# Nanobody mutations against an HTH cro/C1-type domain-containing protein

The target is an HTH cro/C1-type domain-containing protein from Bacillota.

Target sequence, possibly a single domain: MTDTLEIKKIIRMKGFTLDTLSKKIGISRTSLSYKINNIVEFNAQEIKHIQKILELSNEQRDHIFFAEAVDK

Starting nanobody, numbered sequentially along the chain: QVQLVESGGGLVQAGGSLRLSCAASGSVSSDSQTGWYRQAPGKQRELVATILSDGEIFYADSVKGRFTISRDNAKNTVYLQMNSLKPEDTAVYYCRHSQRRRGLYSTYWGQGTQVTVSS

Predicted starting complex, target first:
Amino acid sequence: MTDTLEIKKIIRMKGFTLDTLSKKIGISRTSLSYKINNIVEFNAQEIKHIQKILELSNEQRDHIFFAEAVDK
Amino acid sequence: QVQLVESGGGLVQAGGSLRLSCAASGSVSSDSQTGWYRQAPGKQRELVATILSDGEIFYADSVKGRFTISRDNAKNTVYLQMNSLKPEDTAVYYCRHSQRRRGLYSTYWGQGTQVTVSS
Repeated sequence: MTDTLEIKKIIRMKGFTLDTLSKKIGISRTSLSYKINNIVEFNAQEIKHIQKILELSNEQRDHIFFAEAVDK
Repeated sequence: QVQLVESGGGLVQAGGSLRLSCAASGSVSSDSQTGWYRQAPGKQRELVATILSDGEIFYADSVKGRFTISRDNAKNTVYLQMNSLKPEDTAVYYCRHSQRRRGLYSTYWGQGTQVTVSS
């Protein structure tokens, strides 16, 4: 699960839009919107690519893309 | 803990209509998104429709104009009105409920309800 609010904040801070970021990743804007909103999942290649483009630390990547509660 | 109760599936002729319900109970959060996914035999589970916590609605292209998702917050229930049904809509329909607490998500799935559309 992706932290939707946090990743949207970082995208904006780095000067991207959903349109410009989706083009750099190689997916449609609609697909990116679906994945950010947890409608479908990011794959590992997409996570690595976003980490590089947005200059995320490994800690930030894990916080953003693995935002699951441990206890159910 | 959240429990989901799905209802409204069944057998219907092509061109017909069905209404699915997904009622959530237990520790339900208002910061939640609820929707419907379907899986036909031999295919991957796919989005049908979902409502995000802010009320934004997404539909799969294959159902736009035929299906309508709605939410009754007083009943913690999400409905899927399925009109103009086609044989390719035949699948098990799953309710998915995802809610956020302290920045962390928990996701729940219904047991699934069979929808069969005969030609």

All structures and binding effects here are predicted by computation, and none is measured experimentally.

## 1. Position 107

The first mutant has aspartate in place of Thr107, a binder CDR3 residue that grazes target Met1. It is predicted to bind far worse than the start, which remains the running best. No reliable pose emerges to explain why.

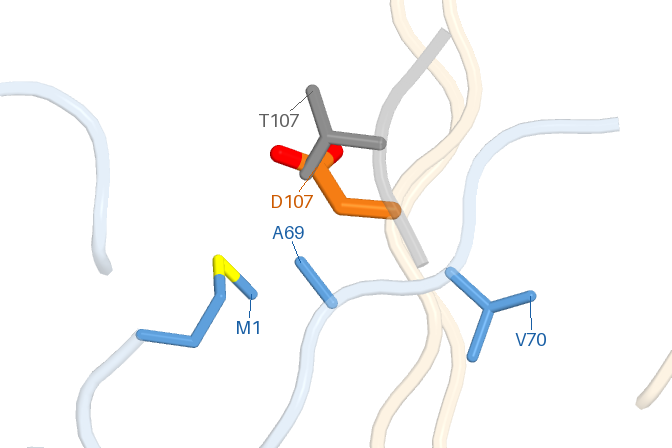
Aspartate (orange) in place of Thr107 (gray), with target Met1, Ala69 and Val70 (blue). In every panel, a dashed line is a polar contact in that particular model; some don't hold up in repeat predictions, and the text doesn't count them.

## 2. Positions 59 and 104

Valine in place of Tyr59 (CDR2) accompanies isoleucine in place of Leu104 (CDR3). The tyrosine brushes target Tyr34, while the leucine rests against target Ala67, Glu68 and Ala69. The calculation strongly disfavors the pair. The binding geometry is uncertain, and neither mutation can be blamed alone.

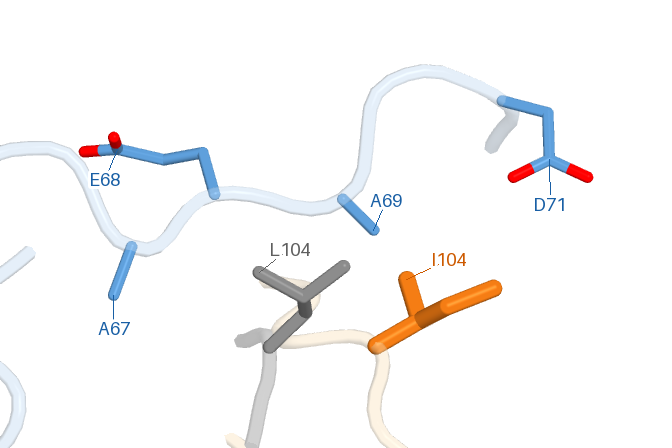
Isoleucine in place of Leu104, overlaid on the earlier pose with target Ala67, Glu68 and Ala69.

## 3. Position 105

Phenylalanine in place of Tyr105 removes a hydroxyl from CDR3. The tyrosine packs against target Met1 and Ala67 and makes backbone-to-backbone hydrogen bonds with target Ala67 and Ala69. The mutation is predicted to be strongly deleterious. The hydroxyl may matter, though no dependable pose shows how.

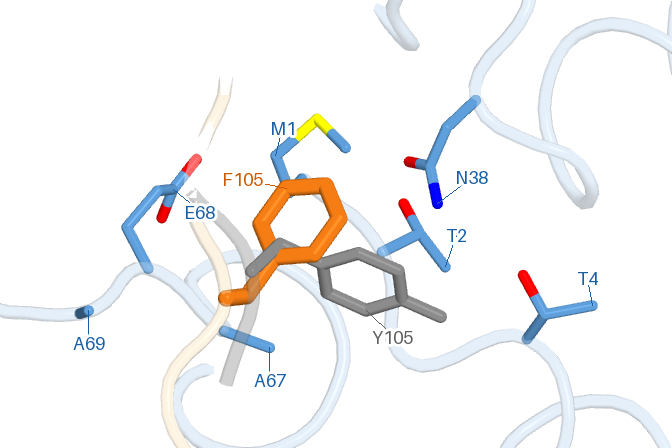
Phenylalanine in place of Tyr105, overlaid on the earlier pose with target Met1, Thr4 and Ala67.

## 4. Positions 52 and 58

CDR2 receives phenylalanine in place of Leu52 and threonine in place of Phe58. The leucine contacts target Asn37, and the original phenylalanine contacts target Tyr34 and Ile39. This mutant is predicted to bind worse. It cannot be placed confidently, and the two effects remain unseparated.

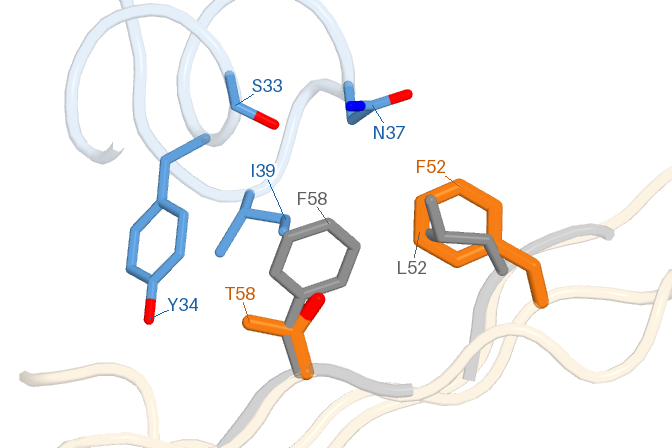
Phenylalanine in place of Leu52 and threonine in place of Phe58, overlaid on the earlier pose with target Tyr34, Asn37 and Ile39.

## 5. Position 105

Isoleucine in place of Tyr105 exchanges the ring beside target Met1 and Ala67 for a branched aliphatic group. Predicted binding is far worse. The pose is unresolved, but two hydrophobic replacements now suggest that hydrophobicity alone is insufficient here.

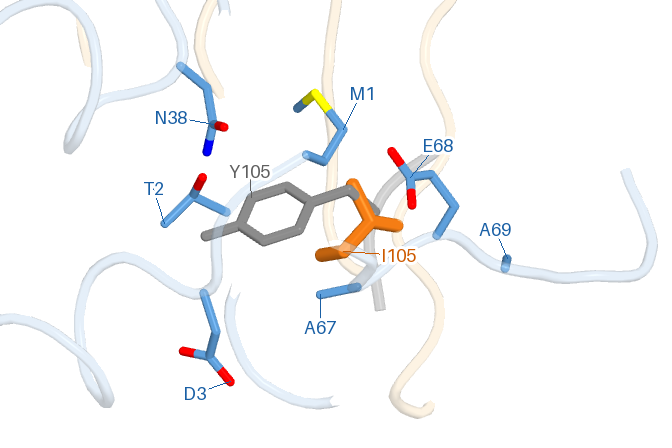
Isoleucine in place of Tyr105, overlaid on the earlier pose with target Met1, Ala67 and Ala69.

## 6. Position 98

This mutant carries isoleucine in place of Ser98, a CDR3 residue in faint contact with target Met1. It is predicted to bind better and becomes the running best. Ile98 packs against that methionine, and binder Tyr105 gains contact with target Asp3. A larger nonpolar group probably covers the flexible, hydrophobic methionine better than serine can.

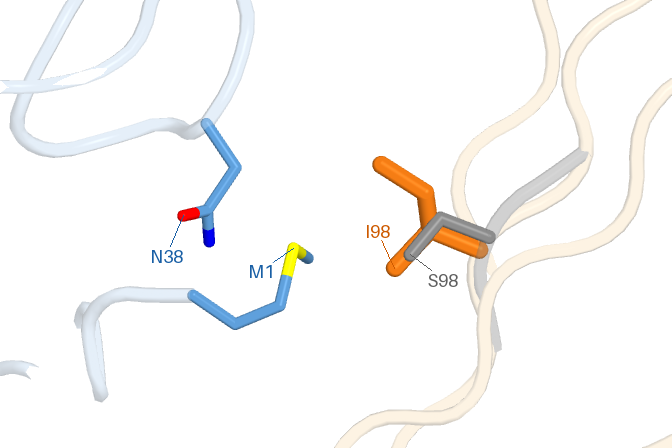
Isoleucine in place of Ser98, with target Met1 and Asn38.

## 7. Position 58

Isoleucine in place of Phe58 removes the ring lying against target Tyr34 and Ile39. The mutation is predicted to be roughly neutral and is not kept. Ile58 packs only against target Ile39, whose backbone loses a hydrogen bond from binder framework Tyr37. An aromatic ring appears dispensable here.

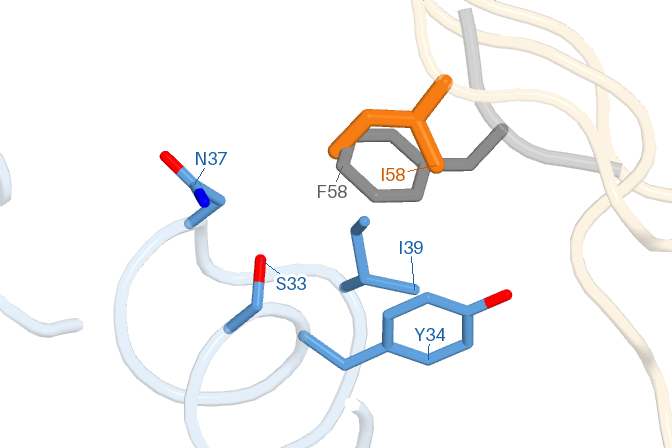
Isoleucine in place of Phe58, with target Tyr34 and Ile39.

## 8. Position 100

Methionine in place of Arg100 changes the CDR3 residue that forms a salt bridge with target Asp3. It is strongly disfavored by the calculation. No trustworthy pose results, but the lost charge pair is a likely cause, since methionine offers length without charge.

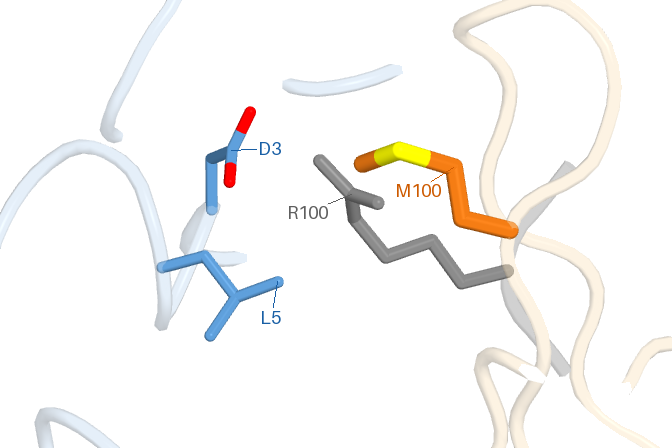
Methionine in place of Arg100, with target Asp3 and Leu5.

## 9. Position 107

Aspartate in place of Thr107 returns, now alongside Ile98, with the threonine still only skimming target Met1. The mutation is predicted to be beneficial and joins the running best. Asp107 packs against the methionine. Only position 98 distinguishes this mutant from the first, so Ile98 may steady the site enough to accommodate aspartate. A mutation's effect can reverse with its background.

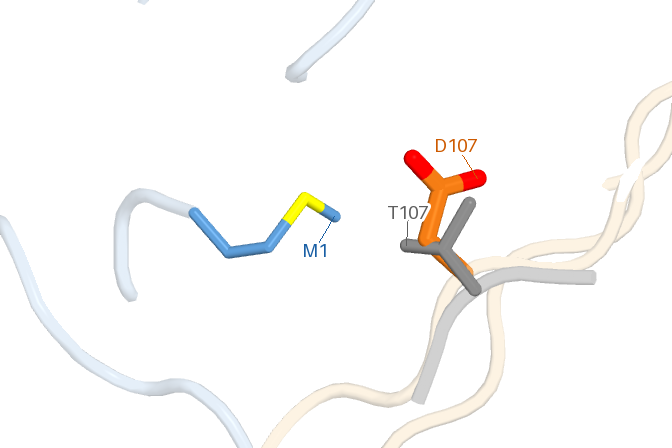
Aspartate in place of Thr107, with target Met1.

## 10. Position 96

Glycine in place of Arg96 deletes a CDR3 side chain that hydrogen-bonds to the backbone of target Asn38. The mutant is predicted to bind far worse. It has no well-defined pose; both the missing bond and added loop flexibility could contribute.

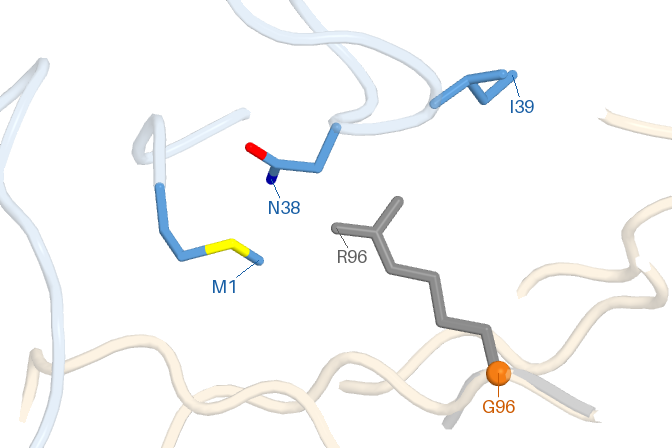
Glycine in place of Arg96, overlaid on the earlier pose with target Met1, Asn38 and Ile39.

## 11. Position 105

Phenylalanine in place of Tyr105 is tried on the running best, where the tyrosine supplements its original contacts by touching target Asp3 and hydrogen-bonding to the backbone of target Thr4. The calculation disfavors the mutation. Phenylalanine preserves the packing and backbone pairing but loses the bond to target Thr4, which likely explains the cost.

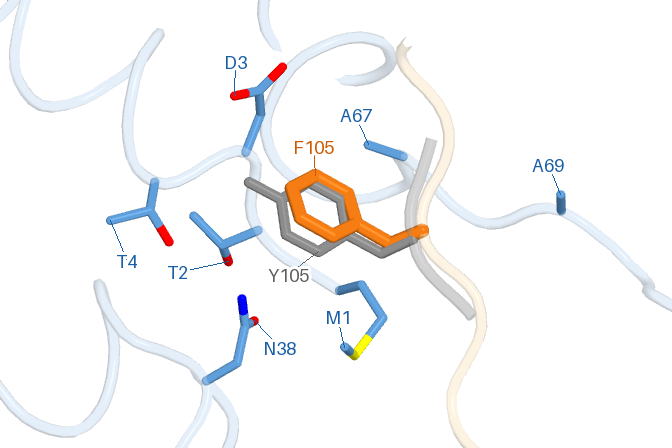
Phenylalanine in place of Tyr105, with target Met1, Asp3, Thr4 and Ala67.

## 12. Positions 31 and 58

Serine in place of Asp31 (CDR1) comes with isoleucine in place of Phe58. The aspartate has no persistent target contact, while the phenylalanine meets target Tyr34 and Ile39. Together they are favored by the calculation, and both enter the running best.

Ser31 also lacks a lasting contact, and Ile58 packs against target Tyr34. Binder Arg100 gains packing with target Leu5, and Tyr105 a hydrogen bond to target Asp3, while binder Tyr37 loses its bond to target Ile39. Ile58 alone is neutral on an earlier background, so removing the negative charge at 31 may help indirectly, but no mutant isolates that effect.

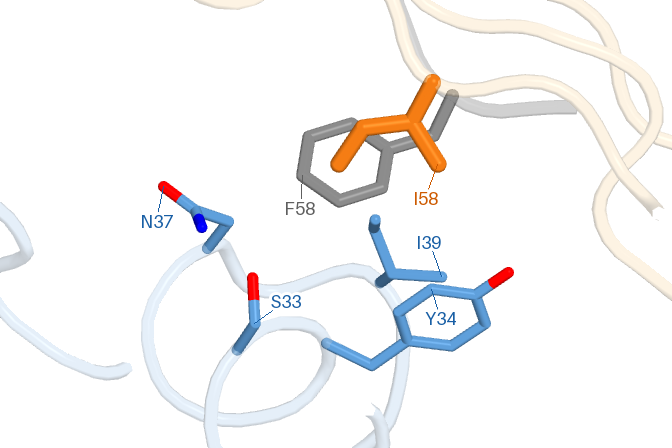
Isoleucine in place of Phe58, with target Ser33, Tyr34, Asn37 and Ile39.

## 13. Positions 100 and 106

CDR3 takes valine in place of Arg100 and leucine in place of Ser106. The arginine engages target Asp3 and Leu5, and the serine scarcely reaches target Ala69. The combination is predicted to be strongly deleterious.

Val100 contacts target Met1 and Asp3, and Leu106 meets target Val70. Binder Asp54 and Glu56 gain salt bridges to target Lys8, but packing is lost at binder Thr50, Ile58 and Leu104. The gains apparently cannot offset these losses and the missing arginine salt bridge, though each mutation's share is unknown.

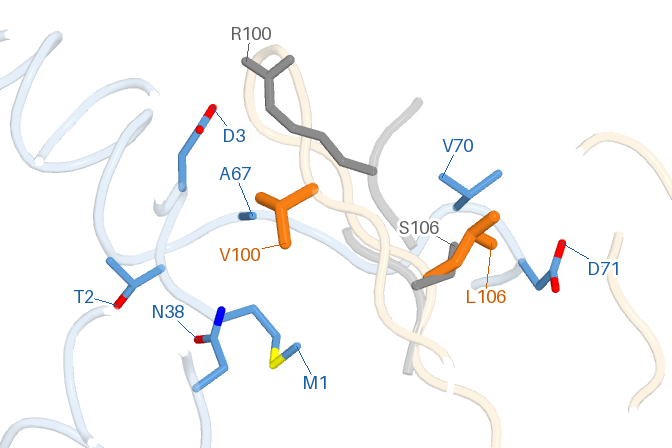
Valine in place of Arg100 and leucine in place of Ser106, with target Met1, Asp3 and Val70.

## 14. Position 33

Glutamate in place of Gln33 adds charge where CDR1 hydrogen-bonds to the backbone of target Asn37. This mutant is predicted to bind worse. Glu33 only brushes target Asn37 and Ile39, and binder Thr50 loses its packing against the latter. The likely reason is that a carboxylate, unlike an amide, cannot donate a hydrogen bond to a backbone carbonyl.

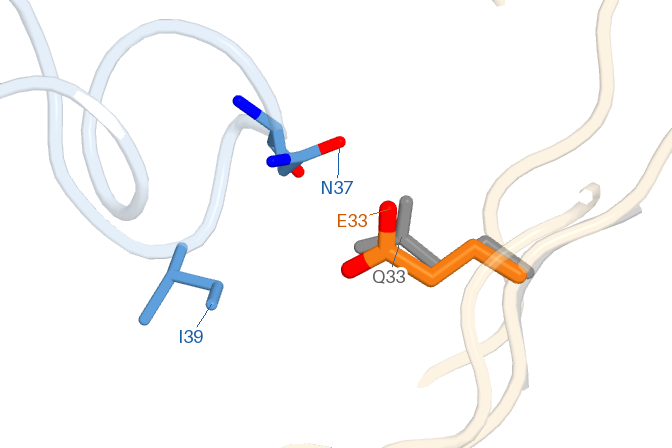
Glutamate in place of Gln33, with target Asn37 and Ile39.

## 15. Position 52

Tyrosine in place of Leu52 enlarges the side chain resting on target Asn37. Binding is predicted to be much worse. Tyr52 keeps that contact, but binder Thr50 and Ile58 lose their packing against target Ile39 and Tyr34, respectively. The bulky ring may push the rest of CDR2 away.

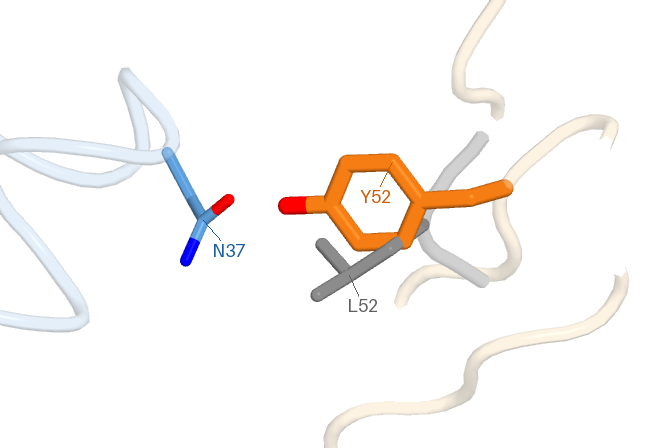
Tyrosine in place of Leu52, with target Asn37.

## 16. Position 100

Isoleucine in place of Arg100 alters the partner of target Asp3 and Leu5. The calculation strongly disfavors it. Ile100 packs against target Met1 and Asp3, and new bonds form elsewhere with target Lys8 and Glu68. However, target Asp3 loses both its salt bridge and its hydrogen bond from Tyr105, and binder Thr50 and Leu104 lose packing. All three uncharged replacements point to a need for positive charge.

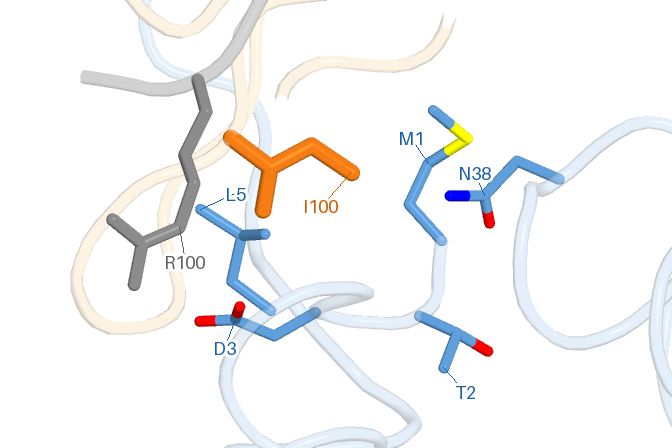
Isoleucine in place of Arg100, with target Met1, Asp3 and Leu5.

## 17. Position 105

Glutamate in place of Tyr105 replaces a ring that lies against target Met1 and Asp3, with hydrogen bonds to target Asp3 and Thr4. The mutant is predicted to bind far worse. No convincing pose is found; lost ring packing and repulsion from target Asp3 are plausible causes.

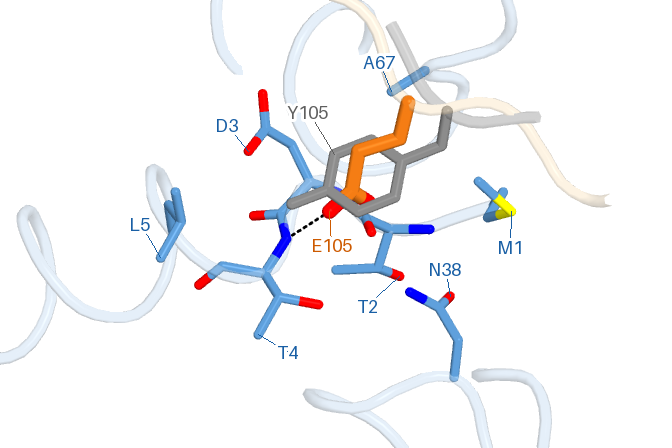
Glutamate in place of Tyr105, with target Met1, Asp3 and Thr4.

## 18. Position 107

Glutamine in place of Asp107 changes a residue that contacts target Met1 and hydrogen-bonds through its own backbone to target Lys72. The predicted effect is about neutral, so aspartate stays. Gln107 keeps both contacts, suggesting that negative charge is not essential here.

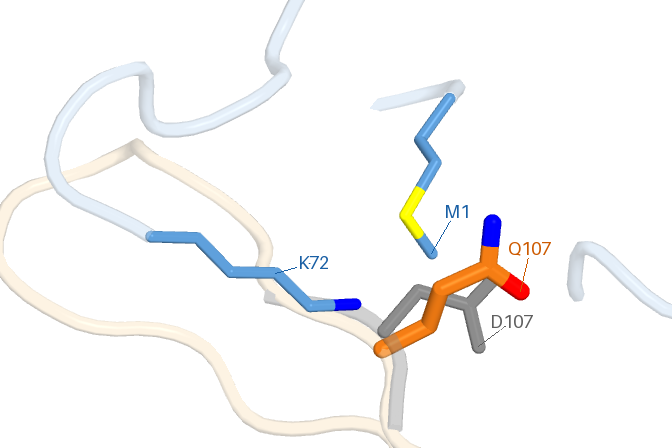
Glutamine in place of Asp107, with target Met1 and Lys72.

## The resulting design

The overall best is mutant 12, with serine in place of Asp31, isoleucine in place of both Phe58 and Ser98, and aspartate in place of Thr107. It is predicted to bind far better than the start, with a confidently modelled interface.

Final sequence: QVQLVESGGGLVQAGGSLRLSCAASGSVSSSSQTGWYRQAPGKQRELVATILSDGEIIYADSVKGRFTISRDNAKNTVYLQMNSLKPEDTAVYYCRHIQRRRGLYSDYWGQGTQVTVSS

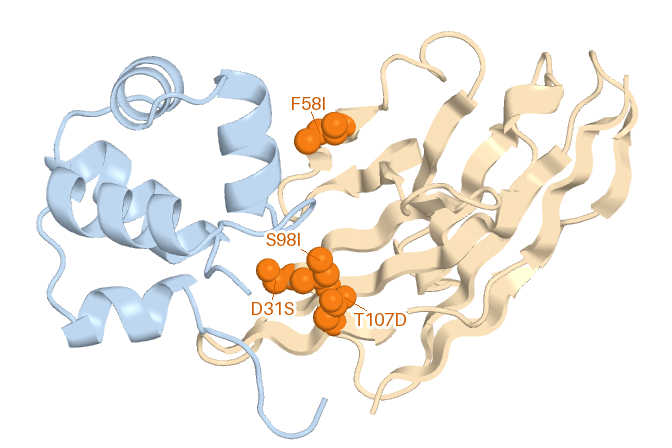
The final complex, with the target pale blue, the binder pale orange and mutated side chains as orange spheres.

## What the target wants from a binder

The predictions favor a CDR3 fitted to the target's N-terminal residues. Arg100 supplies positive charge for target Asp3, while Tyr105 supplies a ring for packing and a hydroxyl for hydrogen bonding. Nonpolar Ile98 covers target Met1, and with it present, aspartate or glutamine suits position 107. Leu104 and the Tyr105 backbone hold target Ala67 and Ala69.

Along target Tyr34 to Ile39, the predictions favor hydrogen-bond donors at binder Gln33 and Arg96, leucine at 52, and isoleucine or phenylalanine at 58. Binder Leu47 and Thr50 also pack here, though neither is varied.

The calculation disfavors uncharged residues at 100, every tested replacement of Tyr105, glycine at 96, glutamate at 33, aromatic bulk at 52, and Asp107 without Ile98. New contacts elsewhere do not appear to make up for losing the salt bridge to target Asp3.